Mutating a nanobody against a Latilactobacillus DUF2513 protein

The starting nanobody lays its CDR3 along a strand of the target, a DUF2513 domain-containing protein from Latilactobacillus. Every structure and outcome here is a model's prediction, untested at the bench.

Target sequence: MKLNHDCVRDVLLEIESFPLRDFPLQLADLKKTPDQYSLEDTVYSLQQLMDAGYITGTCKMDFAGNYMLIIRTITWEGNKFLDNIRNPKIWSETTTTVAKKVGNASLNILSSVASKLITSSLGL

Starting nanobody: QVQLVESGGGSVQAGGSLRLSCAASGNTSSIDIIGWFRQAPGKEREGVAALDTDEDYAYYADSVKGRFTVSLDNAKNTVYLQMNSLKPEDTALYYCAAIPRGTNIDVGNESTYVYWGQGTQVTVSA

Here is the predicted structure of the unmutated complex.
């Protein structure tokens, strides 16, 4: 399964849009990302965000192949990642730069490239 | 190390009830899922029910939904399978099995279960 980085960004933004009292979220609470990218891309993105330590939660598949997925929090590292990639212009430049120079990169490297573009735009 | 011991099997007439027990011992805090599998003579082993011990959420195969219920007694480290409205096709050797903690778990995939009991026989007569 190939990771869709735009889906990763957009599902994390959707999670952030919920007020604290709505947590923990279930997969069914996410309305936007599965509609735009598919259920499979959304679930895979959530699994990768959990593995990266950017969100906490669990993902379990039942006897019928349905996902039982719970999202508890966005972590400190997840918020740092999100703040680096939030701006659409920075994100577009980040993904274009990575695709052009190396073809693909990990979420951690994408975050670092975005951070560097941000600091450059600020004259730092 | 986790050890699982099933009990409560036996013979019952169709329409009857039985309760199976799965007593867990050892490093039980490392366990996320405790599940039940069954194997009828000449058939492959199949998943029946499972319990997510952290979320207190139960999973059921379609063939047993509404008839079987899983529950946990944390004080005894014991998972129960309450089997109601039993049918002759429920006749099988029933196994308790467990999955260690993980982020991405396929509850229905037998190969993800690390710990297994020896089984307890359930026989349902017409």
């Amino acid at each position: 399964m190939k990771l869709n980085h735009d889906c990763v960004r957009d599902v994390l933004l959707e999670i952030e849009s919920f007020p604290l009292r709505d947590f923990p979220l279930q997969l069914a609470d996410l309305k936007k990302t599965p509609d735009q990218y598919s259920l499979e891309d959304t679930v895979y993105s959530l699994q990768q965000l959990m593995d990266a330590g950017y969100i906490t939660g669990t993902c379990k598949m039942d006897f019928a192949g349905n996902y039982m997925l719970i999202i508890r929090t966005i972590t400190w590292e997840g918020n740092k990642f999100l703040d680096n990639i939030r701006n659409p212009k920075i994100w577009s430049e980040t993904t274009t730069t990575v695709a052009k120079k190396v073809g693909n990169a990990s979420l951690n490297i994408l975050s670092s490239v975005a951070s560097k573009l941000i600091t450059s735009s600020l004259g730092l | 190390q986790v050890q699982l011991v099933e009990s409560g099997g036996g013979s019952v007439q169709a329409g009857g009830s039985l309760r199976l027990s799965c007593a867990a011992s050892g490093n039980t805090s490392s366990i996320d899922i405790i599940g039940w599998f069954r194997q009828a003579p000449g058939k492959e082993r199949e998943g029946v029910a499972a319990l997510d011990t952290d979320e207190d959420y139960a999973y059921y195969a379609d063939s047993v939904k509404g008839r079987f219920t899983v529950s946990l007694d944390n004080a005894k480290n014991t998972v129960y399978l309450q089997m109601n409205s039993l049918k002759p096709e429920d006749t099988a050797l029933y196994y308790c099995a467990a999955i260690p903690r993980g982020t991405n778990i396929d509850v229905g995939n037998e190969s993800t279960y690390v710990y297994w009991g020896q089984g307890t026989q359930v026989t349902v007569s017409a």

Numbering is sequential along each chain, with no antibody scheme. CDR3 pairs backbone to backbone with target C59 and M61 and reaches Q47 on a helix. CDR1 and CDR2 both form salt bridges with target K60, and CDR2 also meets the target's D62, F63, M68 and R72. Each round mutates the baseline, meaning the best design so far.

Round 1. I105S and D106F alter CDR3, where I105 hydrogen-bonds to the backbone of target C59 and M61 and rests on K60, and D106 lies against M61. With both, the complex is predicted to be less stable. No reliable pose emerges, though serine plausibly covers less of the lysine's hydrocarbon stem.

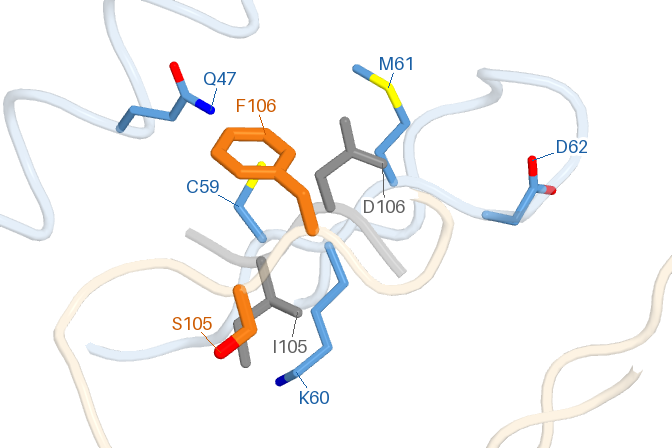
I105S and D106F near target C59, K60 and M61, with old side chains gray, new ones orange and target residues blue. Dashes in these pictures mark polar contacts in a single prediction; the text counts only contacts that most of the models share.

Round 2. I105V and D106Y change the same strand-facing pair. Relative to the baseline, this variant is predicted to bind worse, and its placement is uncertain. Valine is a mild substitution, so an aromatic at 106 is a shared suspect, though never tested alone.

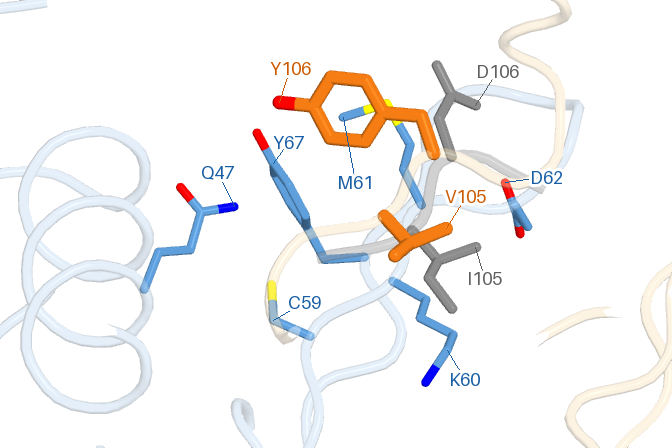
I105V and D106Y beside target C59, K60, M61 and D62.

Round 3. D52L and I105L replace two residues that touch target K60, the aspartate through a salt bridge. Predicted affinity drops sharply. The model cannot settle on a pose, but leucine cannot pair with a charge, which may leave the lysine less well compensated.

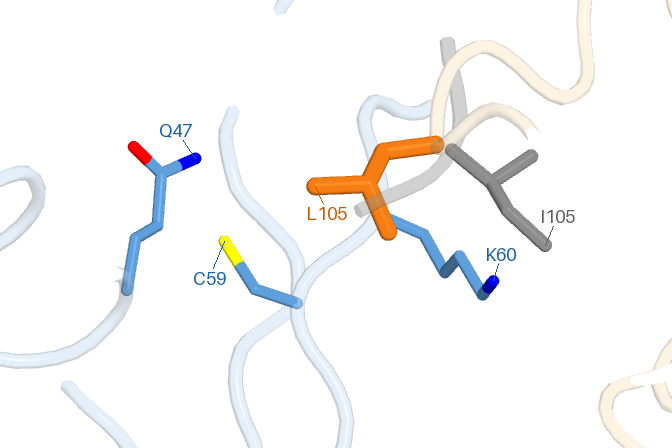
I105L with target Q47, C59 and K60.

Round 4. T103Y changes a residue whose backbone bonds to target C59, and G108I changes one that only grazes M61, D62 and F63. The expected affinity trails the baseline's by a wide margin. With no dependable pose, I can only guess that the extra bulk crowds CDR3.

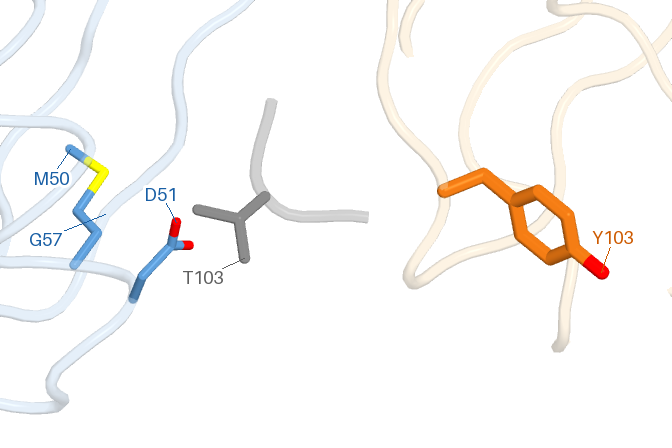
T103Y overlaid on the earlier design's pose, near target M50, D51 and G57.

Round 5. E55Y replaces the salt-bridge partner of target R72, and I105Y puts a ring at the strand-pairing position over K60. These are predicted to render the binder far less potent at binding. The pose is unresolved, and either the missing charge or the added bulk could be responsible.

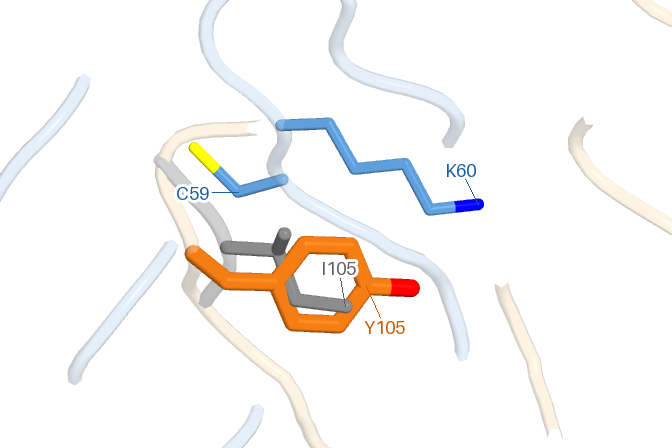
I105Y next to target C59 and K60.

Round 6. N104H changes the residue lying against target Q47, while I105P changes its neighbor on K60. Assuming the binder acquires both, the modelled complex is more stable, and this becomes the baseline. H104 keeps Q47, adds target M50 and C59, and hydrogen-bonds to D51. P105 retains K60 and the M61 backbone bond but loses the one to C59, consistent with proline lacking an amide hydrogen. Binder T103 also lets go of C59 and I33 of K60, while V107 gains target D62. Histidine's reach onto the helix and proline's rigidity could each outweigh those losses.

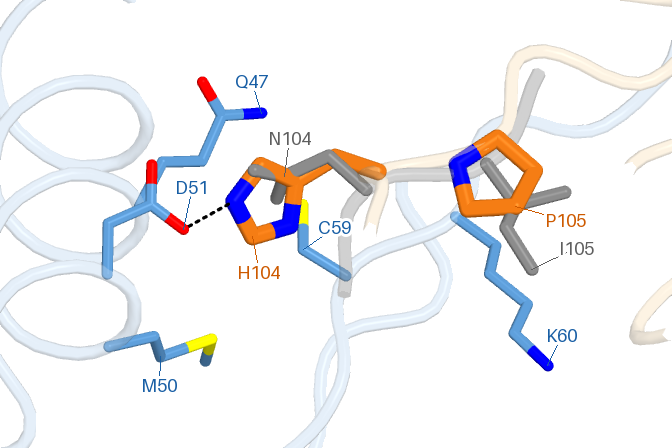
N104H and I105P among target Q47, M50, D51, C59 and K60.

Round 7. T103P alters a residue now without a steady contact. V107L enlarges one that bonds to the backbone of target M61 and sits on D62 and F63. The resulting variant is expected to bind worse than the baseline. P103 only brushes target D51, and L107 keeps its backbone bond but trades D62 and F63 for K60. Binder D32 loses its K60 salt bridge, and Y59 leaves target D62. Perhaps another proline shifts the loop.

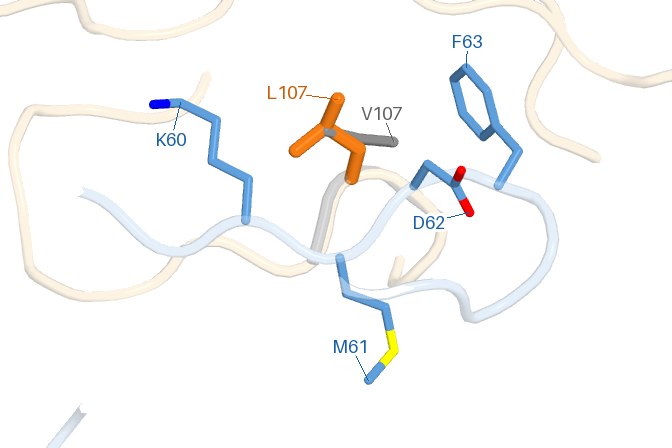
V107L with target K60, M61, D62 and F63.

Round 8. D32S removes a CDR1 salt bridge to target K60, D106V changes the residue against M61, and V107L again enlarges the one on D62 and F63. Predicted affinity goes up, and all three join the baseline. S32 has no steady contact, V106 rests on M61, and L107 preserves the valine's contacts. Binder Y59 gains target K60, while Y57 leaves M68 and H104 leaves C59. Valine plausibly suits a greasy methionine better than aspartate does, though the credit cannot be divided. V107L now appears on both sides of the ledger, so its company seems to matter.

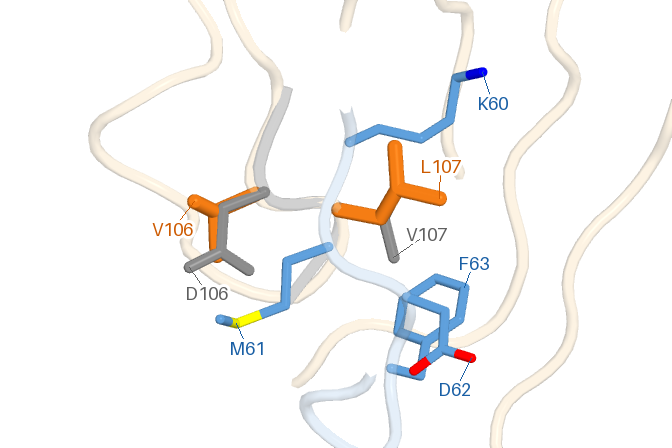
V107L and D106V along target K60, M61, D62 and F63.

Round 9. H104S shortens the residue touching target Q47, M50 and D51, and G108D adds a charge where glycine skims F63. The computed affinity falls well short of the baseline's, with no trustworthy pose. Serine may be too short to span the helix contacts, and aspartate could constrain a loop that relies on glycine's flexibility.

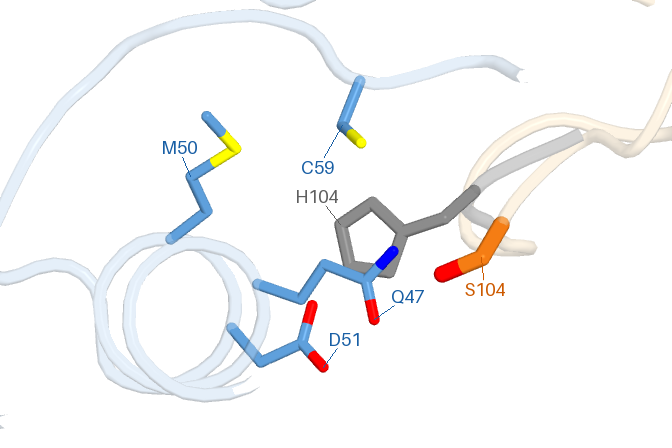
H104S superimposed on the earlier design's pose, with target Q47, M50, D51 and C59.

Round 10. Y59R replaces the CDR2 ring lying across target K60, D62, F63 and M68. V106P and L107N change the residues on M61 and on D62 and F63. Together they are predicted to make the binder much less potent at binding. No convincing pose results, but polar side chains seem a poor match for the phenylalanine, and proline could disturb strand pairing.

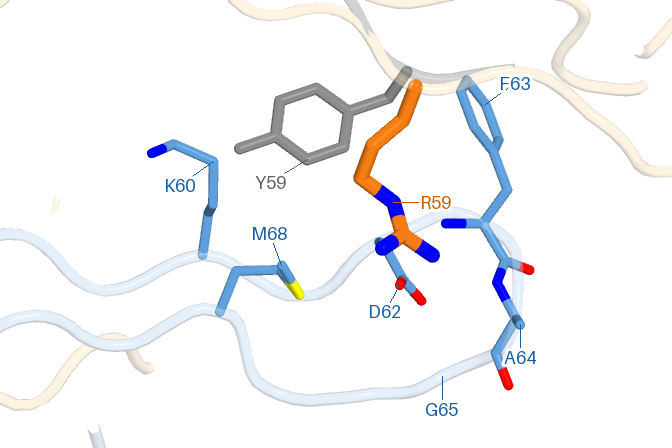
Y59R placed on the earlier design's pose, near target K60, D62, F63 and M68.

Round 11. A50K, D52N and Y59P all fall in CDR2, where A50 touches target F63, D52 pairs with K60, and Y59 spans K60 to M68. The complex is expected to be far less stable. Its geometry is uncertain, but losing an acid and adding a lysine near target K60 looks unfavorable, as does removing the ring.

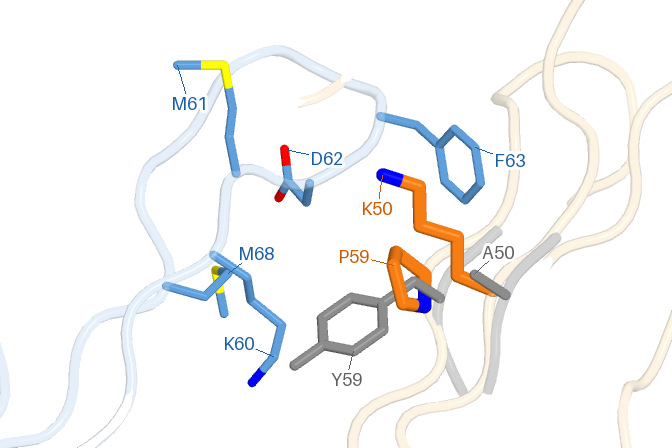
Y59P and A50K mapped onto the earlier design's pose, with target K60, D62, F63 and M68.

Round 12. A50L and L107A resize two residues touching target F63, and P105S replaces the proline on K60. This combination is predicted to bind much worse than the baseline. The model offers no firm pose, though extra bulk at 50 apparently fails to make up for the other changes.

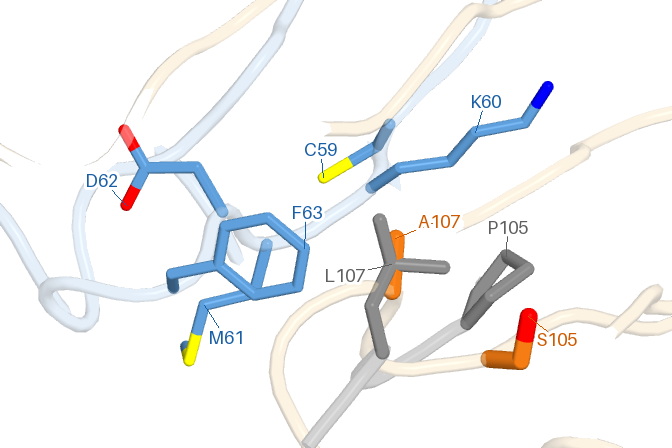
L107A and P105S along target C59 through F63.

Round 13. H104F swaps the ring that hydrogen-bonds to target D51, P105I restores isoleucine over K60, and T112D changes a residue with no steady contact. Predicted affinity goes down steeply. F104 touches target Q47, C59 and Y67 but loses M50 and D51. I105 regains the C59 backbone bond without packing on K60, and D112 stays unengaged. Binder I33 and D52 now lean on target K60, and T103 on M50. My inference is that these gains do not replace histidine's polar contact or proline's stiffness.

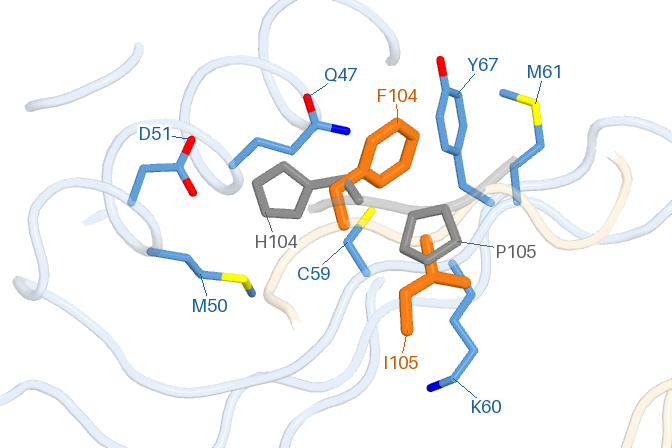
H104F and P105I with target Q47, M50, D51, C59, K60 and Y67.

Round 14. Y59V and L107V shrink two side chains on target D62 and F63, and P105Q replaces the proline against K60. The modelled affinity lags far behind the baseline's, and the pose is unreliable. Valine at 107 served in earlier baselines, so I suspect the other two more.

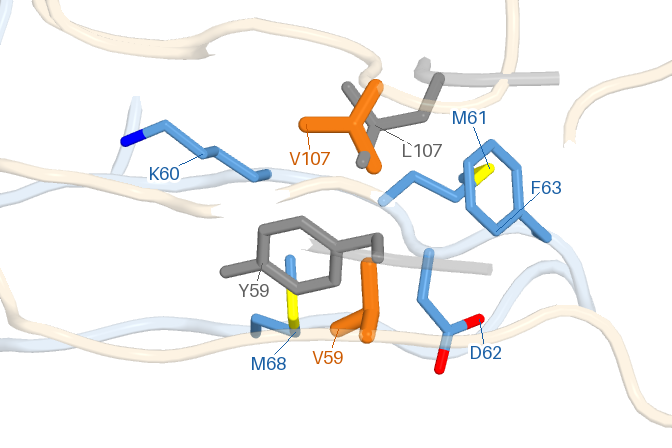
L107V and Y59V near target K60, D62, F63 and M68.

Round 15. I34T changes a CDR1 residue lacking steady contact, H104N restores asparagine at the target's Q47, M50 and D51 patch, and V106Y enlarges the residue on M61. The prediction is a binder much less potent at binding, with no clear pose. Asparagine previously packed only on Q47, and an aromatic at 106 again accompanies a loss, so both may contribute.

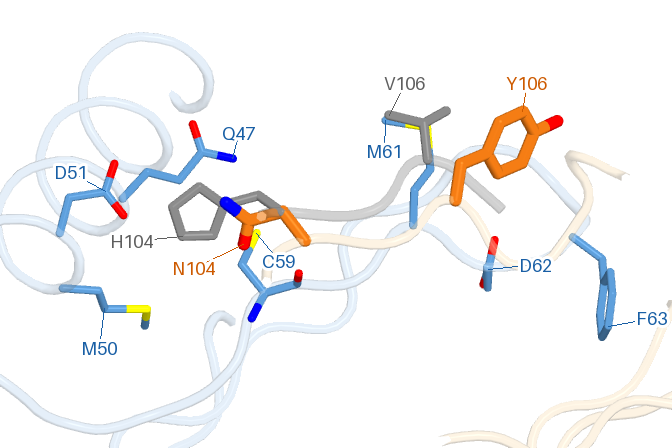
H104N and V106Y with target Q47, M50, D51 and M61.

Round 16. I33V trims a residue grazing target K60, Y59D replaces the ring across K60, D62, F63 and M68, and L107V shortens the residue on D62 and F63. With these, the predicted complex is far less stable. V33 and V107 keep their predecessors' contacts, and binder Y57 regains target M68. D59 touches F63 and hydrogen-bonds to its backbone, but gives up the other packing and sits close to negatively charged target D62. Repulsion and lost coverage are the likeliest explanation.

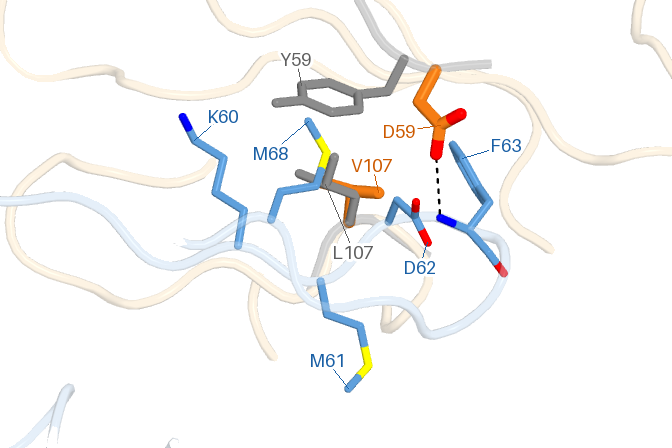
Y59D and L107V beside target K60, D62, F63 and M68.

The best design overall comes from round 8 and carries D32S, N104H, I105P, D106V and V107L. It is predicted to bind far better than the start, with moderate confidence in the interface.

Final nanobody: QVQLVESGGGSVQAGGSLRLSCAASGNTSSISIIGWFRQAPGKEREGVAALDTDEDYAYYADSVKGRFTVSLDNAKNTVYLQMNSLKPEDTALYYCAAIPRGTHPVLGNESTYVYWGQGTQVTVSA

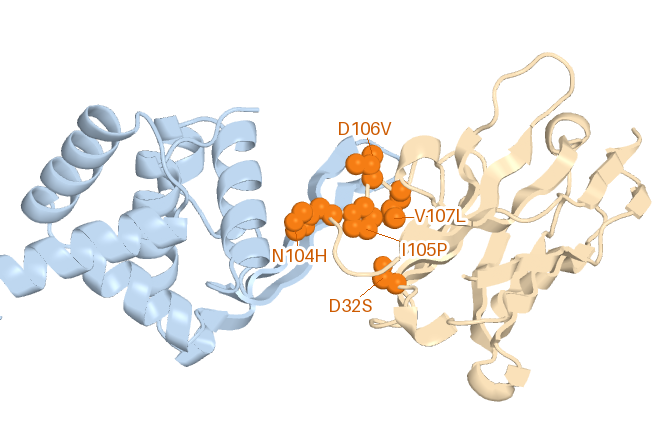
The final complex, with the target pale blue, the binder pale orange and side chains differing from the start as orange spheres.

So what does this target want? The predictions favor a CDR3 that pairs with the backbone of target M61 through binder positions 105 and 107, with proline at 105 over K60, a compact nonpolar residue at 106 on M61, and an aliphatic one at 107 on F63. At 104 they favor histidine, which can both pack on the target's helix and hydrogen-bond to its D51. In CDR2 they favor a small residue at 50, a broad tyrosine at 59, and acids at 52 and 55 for target K60, with 55 also reaching R72. The acid at binder position 32 appears dispensable.

The predictions argue against aromatics at 106, replacing G108, stripping the CDR2 acids, and putting a negative charge beside target D62. Since every round combines mutations, each single-position preference remains an inference.